# Design review: a minibinder against MngR

The target is the DNA-binding transcriptional repressor MngR from Streptomyces.

Target sequence: MPQDSPRGTYLQVAESIRTRIVEDPHLVDLPPVSRLMEDHGVSRSLVTRALKSLQRDGVVTSIQGAGWRVVRSEDDARPLVDRIRAVFAEDSLGIGDTFPSEAQLCARFGRSRTAIRSALAELEGTGLLERVPGKPRTVRVVPEEQTGP

Starting binder: SGFLSAEDRAAVRALSPEKAEGFWRFYWRNARIFMPALRRLRAEGDEEAYRSVARTRREVLRKQLAEYLQ

Folding the sequences together gives this model.
């Protein structure tokens, strides 16, 4: 008798864990796999597959093989330019929209103005943003994979 | 389309600066957590899974915005 029916797919489990992480900003250490199996009514392999899917997406990480932990924004190891490129999708920006200011990006990413400026220059060089001195940057092209419906 | 309607964006702009900043901080956290999966599922062509995760993201954002508007 399968507990692995459609409600037990790894995507549904991952979606539930993702929601829990977003809604509880103090969540750092996830419950043990055995607890997650019980909570979701699913097998160990489904929980593990869900956690590995979340790890692939940069949401959680395995610590010393002993447990799973939420990846904090301060721990995001991606290059700053890639983190800023994600803003197009995060803010649902379209062509002609105003891109967040340098000050907003500094606050959002906890980085120096110099670092933000350097990353923005890179994005401008790839043609995604338009800059006119004295005016806010605007979206020139939206990365196709980051465009929402 | 997108995850915040024009009305929602206007509502956020009408919040006090402190509340607006708090909402945008939640919004960035939400995006960091949800968007990698959404991009992957779209690229894989799994539209059913994409719609499910997108719906969850919108529900979470709507719930949070409602708390700030009270």

Every structure and binding effect described here is a computational prediction, not a measurement.

## Tyr27His, Trp28Glu, Asn30Phe and Arg40Ser

In the binder's second helix, Tyr27 touches target Glu90, Trp28 lies against target Asp91 and Arg108, and Asn30 grazes target Val22. Binder Arg40 contacts target Ser53 and Arg56 and forms a salt bridge with Asp57.

The candidate ranks far lower than the starting design, which remains the incumbent. It cannot be placed reliably on the target, so contacts cannot explain the drop or single out an edit.

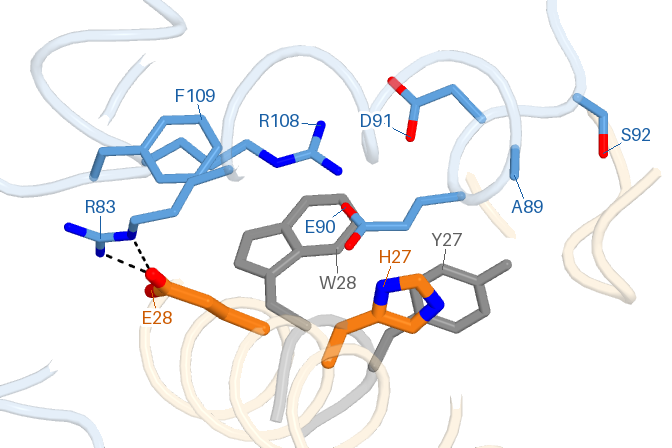
Trp28Glu and Tyr27His near target Glu90, Asp91 and Arg108, with old side chains gray, new ones orange and target residues blue. In every panel, a dashed line is a polar contact in that particular model; the discussion ignores those that don't recur across predictions.

## Trp28Asp

A small acid replaces the binder ring lying against target Asp91 and Arg108. The modelled interaction gets weaker, and Trp28 stays.

Asp28 gains a salt bridge to target Arg111 and hydrogen bonds to Ser112, but the binder shifts, losing contacts with target Ile21 and Glu90. The new polar links apparently cannot make up for the aromatic packing.

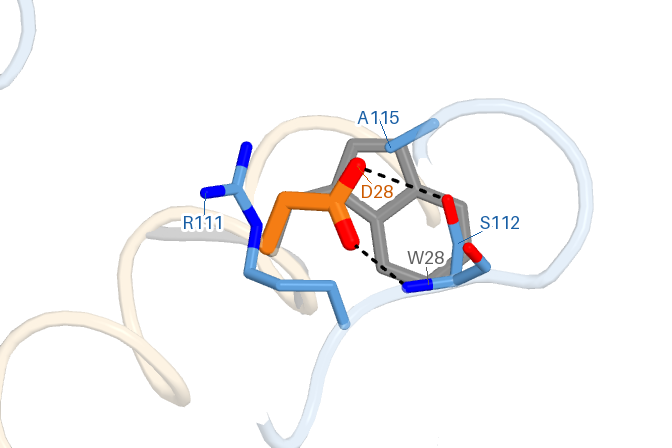
Trp28Asp near target Arg111 and Ser112, with the old binder overlaid on the new pose.

## Tyr27Phe, Ile33Met, Tyr50Asp and Arg57Lys

Binder Tyr27 touches target Glu90, while binder Ile33 nestles among target Arg18, Ile21, Val22 and Val59. On the binder's third helix, Tyr50 meets target Pro149 and Arg57 brushes target Ala89.

This combination ranks far lower and is dropped. No dependable binding arrangement emerges, leaving the cause unresolved.

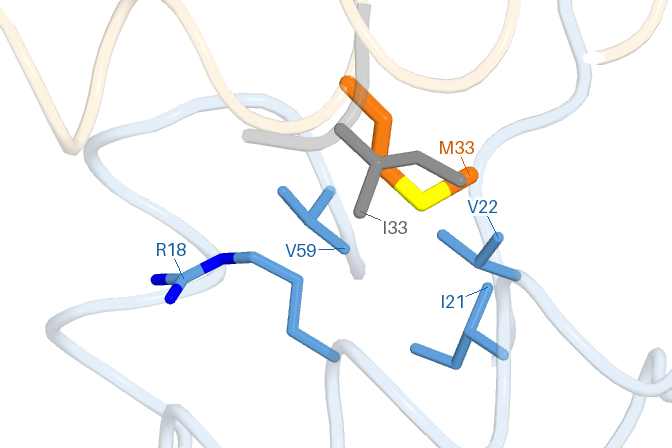
Ile33Met overlaid on the earlier pose, among target Arg18, Ile21, Val22 and Val59.

## Ser1Ile and Phe26Tyr

The binder's terminal Ser1 hydrogen-bonds to the backbone of target Pro149, and its second-helix Phe26 rests on target Val22. The candidate is predicted to bind more weakly, so neither edit is kept.

The binder shifts, with Ile1 finding no lasting partner and Tyr26 still meeting Val22. Either the lost hydrogen bond or a hydroxyl beside a nonpolar surface could be responsible.

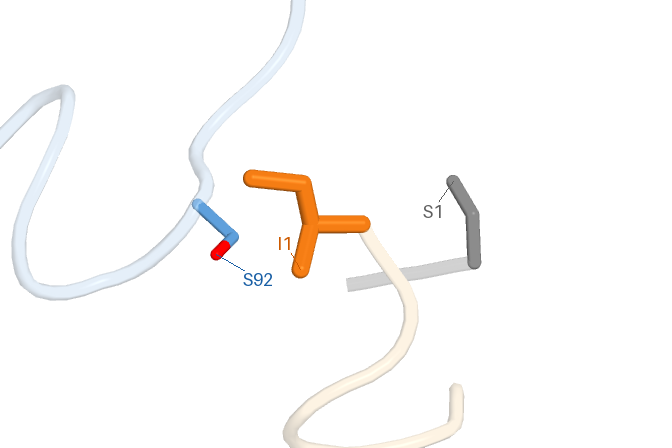
Ser1Ile and target Ser92, with the old binder overlaid on the new pose.

## Trp28Tyr

A smaller aromatic replaces the binder tryptophan against target Asp91 and Arg108. The candidate ranks higher and becomes the incumbent.

Tyr28 retains only the Arg108 contact. Together with the aspartate result, this suggests that a ring suits the position, as aromatic faces pair well with arginine. The contacts do not show why tyrosine outranks tryptophan.

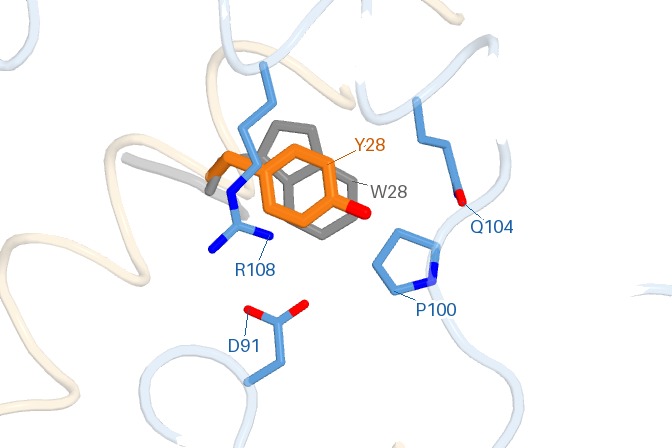
Trp28Tyr near target Asp91, Gln104 and Arg108.

## Ile33Val

This edit trims a carbon from binder Ile33, which sits among target Arg18, Ile21, Val22 and Val59. Predicted binding is essentially unchanged, and the incumbent stands.

Val33 loses Ile21 and a backbone hydrogen bond to Arg18 but keeps the remaining packing. Either branched hydrophobic side chain seems adequate for this patch.

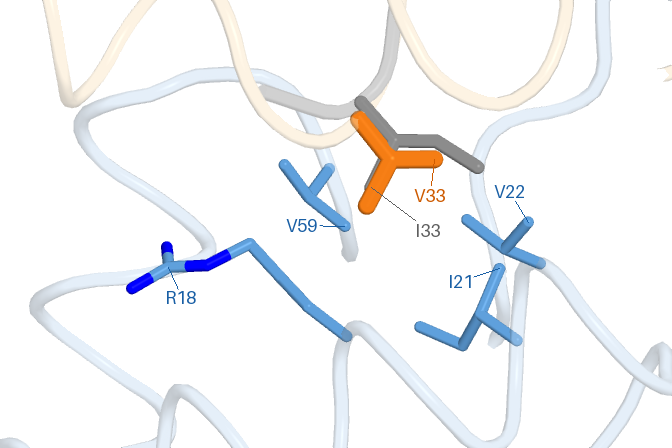
Ile33Val among target Arg18, Ile21, Val22 and Val59.

## Ala31Ile

Binder Ala31, in the second helix, only skims target Glu90. With isoleucine there, the candidate ranks about level and is not adopted.

Ile31 makes no persistent contact. As the binder shifts, its Tyr28 gains a hydrogen bond to target Gln104 and its Ser52 loses one to target Glu15, among other exchanges that may cancel out.

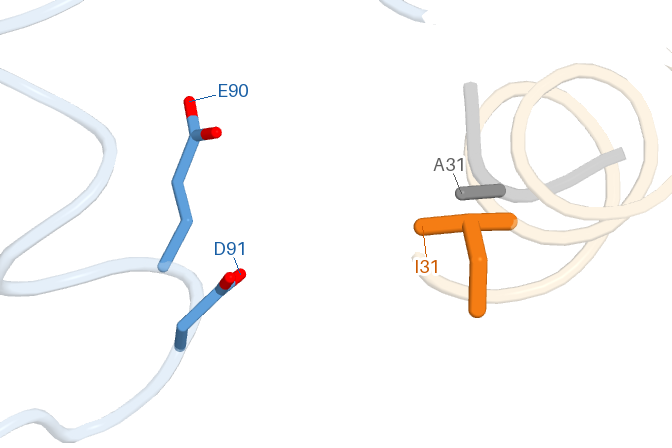
Ala31Ile beside target Glu90 and Asp91.

## Asn30Ser, Ile33Val, Ala37His and Val53Thr

In the binder, Asn30 grazes target Val22, Ile33 occupies its hydrophobic patch, and Ala37 lightly touches target Arg18 and Asp57. Third-helix Val53 lies against target Glu15. The modelled interaction gets stronger, and all four edits carry forward.

In a shifted pose, Ser30 settles against Val22, His37 rests on Arg18 and hydrogen-bonds to it, and Thr53 hydrogen-bonds to Glu15 as binder Ser52 lets go. Threonine offers the acid a hydroxyl while keeping valine's shape. Ile33Val was neutral alone, so the gain probably involves the other edits, though none is isolated.

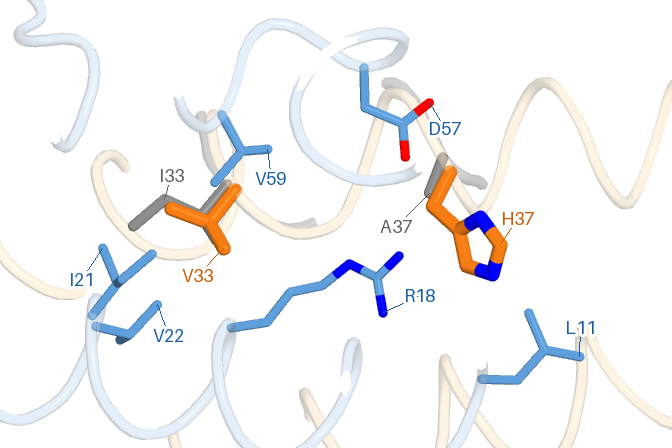
Ile33Val and Ala37His near target Arg18, Val22, Asp57 and Val59.

## Asp8Glu

Asp8, on the binder's first helix, has no regular contact with the target. Lengthening it leaves the ranking about the same, and the incumbent stays. Glu8 is also unengaged, which likely explains the indifference.

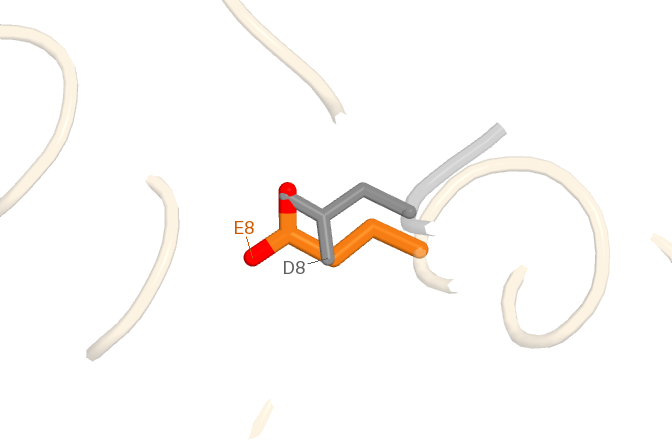
Asp8Glu, with no target residue near enough to draw.

## Arg29Phe

Binder Arg29, in the second helix, touches target Val22 and Pro25 and hydrogen-bonds to the Val22 backbone. The phenylalanine candidate is predicted to bind more tightly and takes over as incumbent.

Phe29 lies against target Ile21, Val22 and Arg72, while binder Arg32 gains a hydrogen bond to the backbone of target Gly58. Covering this largely nonpolar surface with a ring is probably worth more than the hydrogen bond given up.

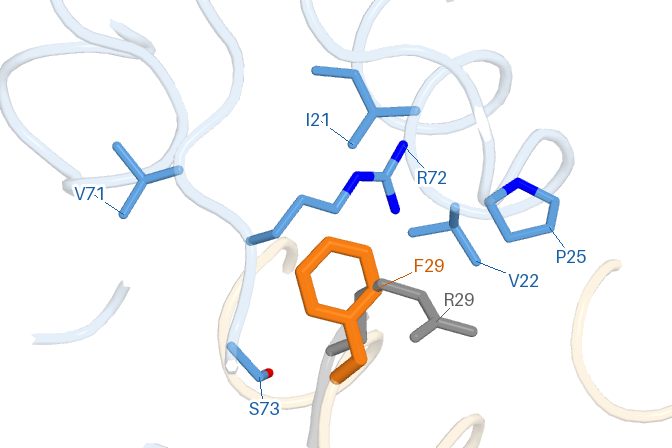
Arg29Phe near target Ile21, Val22, Pro25 and Arg72.

## Phe34Gly

This edit removes the binder ring that covers target Arg18 and Val22. The modelled interaction gets much weaker, so Phe34 stays.

Gly34 scarcely reaches Arg18, and binder Thr53 and Thr56 lose their hydrogen bonds to target Glu15. The ring likely helps seat both contacting helices, and glycine's flexibility may also loosen the second helix.

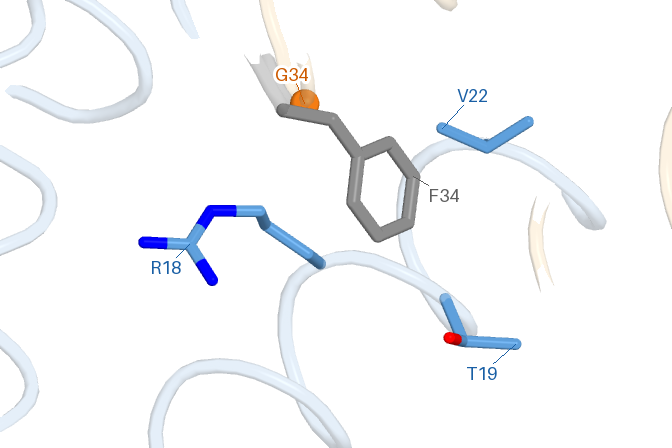
Phe34Gly beside target Arg18, Thr19 and Val22.

## Ala31Tyr

Binder Ala31 now rests against target Glu90. Tyrosine in its place ranks far lower and is discarded.

Tyr31 hydrogen-bonds to target Asp91 and the Glu90 backbone, yet binder Met35 loses Glu90 and binder Arg39 loses target Ala89 and Pro143. Since isoleucine was tolerated on an earlier incumbent, the likely problem is that the larger ring displaces neighboring contacts.

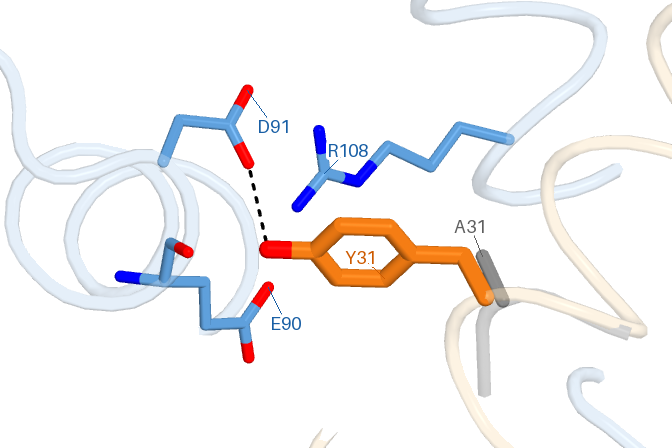
Ala31Tyr near target Glu90, Asp91 and Arg108.

## Phe26Val and Arg32Gln

Binder Phe26 covers target Val22, while binder Arg32 touches target Glu90 and hydrogen-bonds to the backbone of target Gly58 and Val71. Predicted binding weakens, and the incumbent holds.

Val26 hardly reaches Val22, and Gln32 touches target Ser73 without those hydrogen bonds. Both replacements may be too short, but their effects cannot be separated.

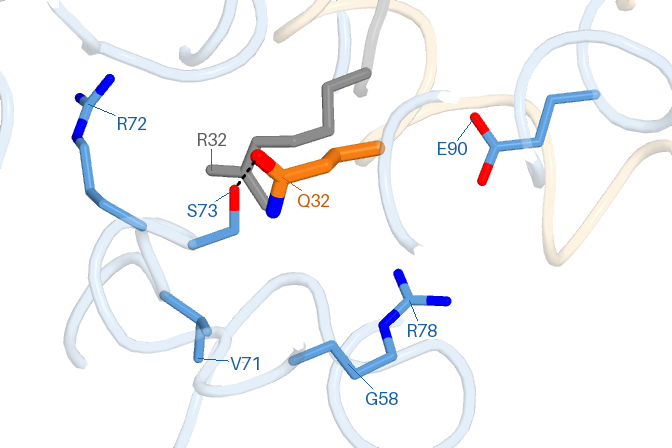
Arg32Gln near target Gly58, Val71, Ser73 and Glu90.

## Met35Lys

Met35, on the binder's second helix, lies along target Glu90. With lysine, the candidate is predicted to bind far more weakly, and methionine is retained.

Despite the opposite charge, Lys35 forms no lasting contact with Glu90. Binder Ala31 loses that residue too, and binder Arg39 loses target Ala89 and Pro143. Nonpolar packing appears to matter more here than charge matching.

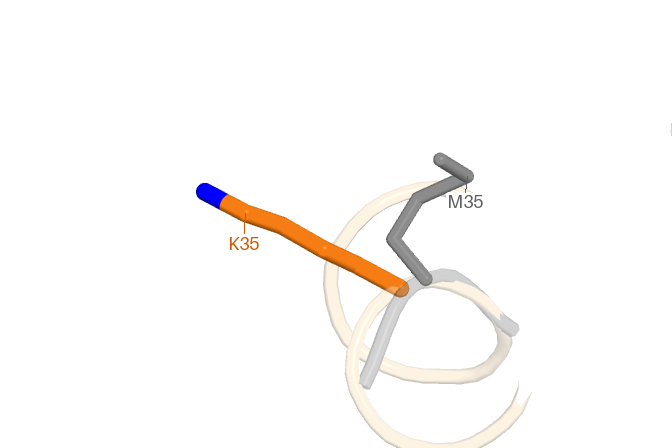
Met35Lys, with the old binder overlaid on the new pose and no target residue near enough to draw.

## Phe26Met and Pro36Met

In the binder's second helix, Phe26 meets target Val22 and Pro36 meets target Asp57. The double edit ranks higher and gives a new incumbent.

Met26 keeps the Val22 contact, while Met36 spans Asp57 and target Glu145. Longer reach and removal of a proline from a helix are plausible benefits, although neither edit is tested alone.

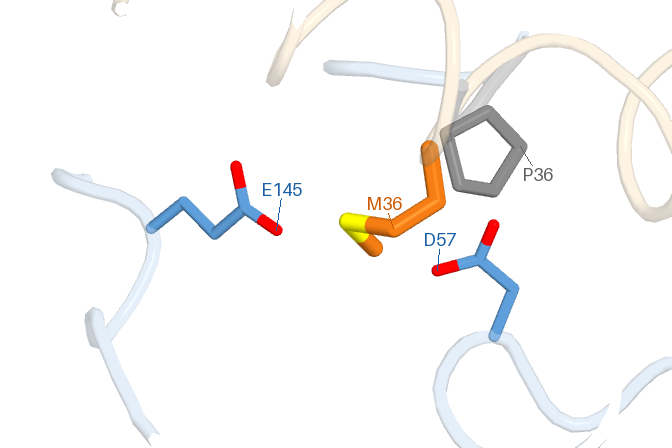
Pro36Met near target Asp57 and Glu145.

## Glu44Arg

This edit reverses the charge of binder Glu44, which forms a salt bridge from the second helix to target Arg7. The ranking hardly moves, and Glu44 stays.

Arg44 has no stable partner, and binder Met36 loses target Asp57. The salt bridge therefore seems to contribute little.

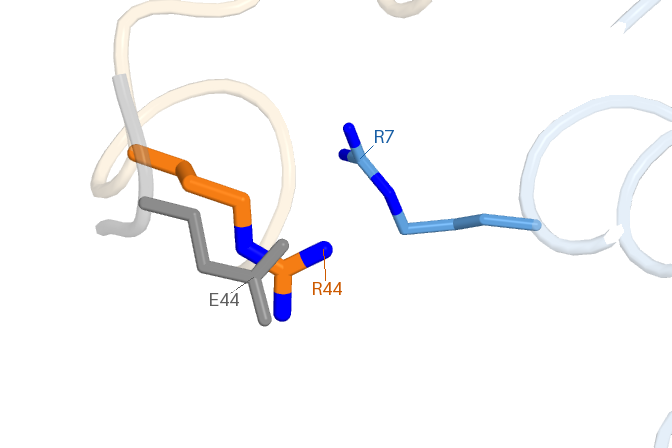
Glu44Arg near target Arg7.

## The combined edits

The best design is the incumbent produced by Phe26Met and Pro36Met, which also carries Trp28Tyr, Arg29Phe, Asn30Ser, Ile33Val, Ala37His and Val53Thr. It ranks far higher than the start, and its interface is predicted with confidence.

Final binder: SGFLSAEDRAAVRALSPEKAEGFWRMYYFSARVFMMHLRRLRAEGDEEAYRSTARTRREVLRKQLAEYLQ

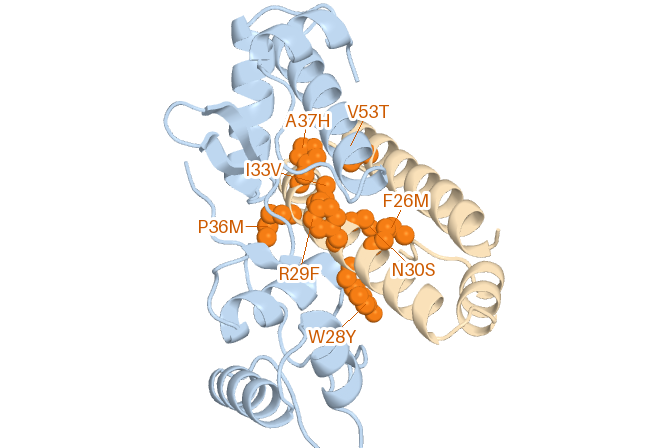
The final complex, with the target pale blue, the binder pale orange and side chains that differ from the start as orange spheres.

The predictions favor a second helix that covers target Arg18, Ile21, Val22 and Val59 with hydrophobic side chains: phenylalanine at binder positions 29 and 34, and valine or isoleucine at 33. They also favor binder Tyr28 against target Arg108 and binder Met35 against target Glu90.

Grouped edits give less certain support to binder Met26, Ser30, Met36 and His37, to binder Arg32 reaching the target backbone, and to binder Thr53 joining Thr56 at target Glu15. Binder positions 8 and 44 tolerate the edits tried.

The predictions argue against an acid at binder position 28, tyrosine at 31, glycine at 34 and lysine at 35. Against this target, they tend to favor keeping existing packing over adding polar contacts that disturb it.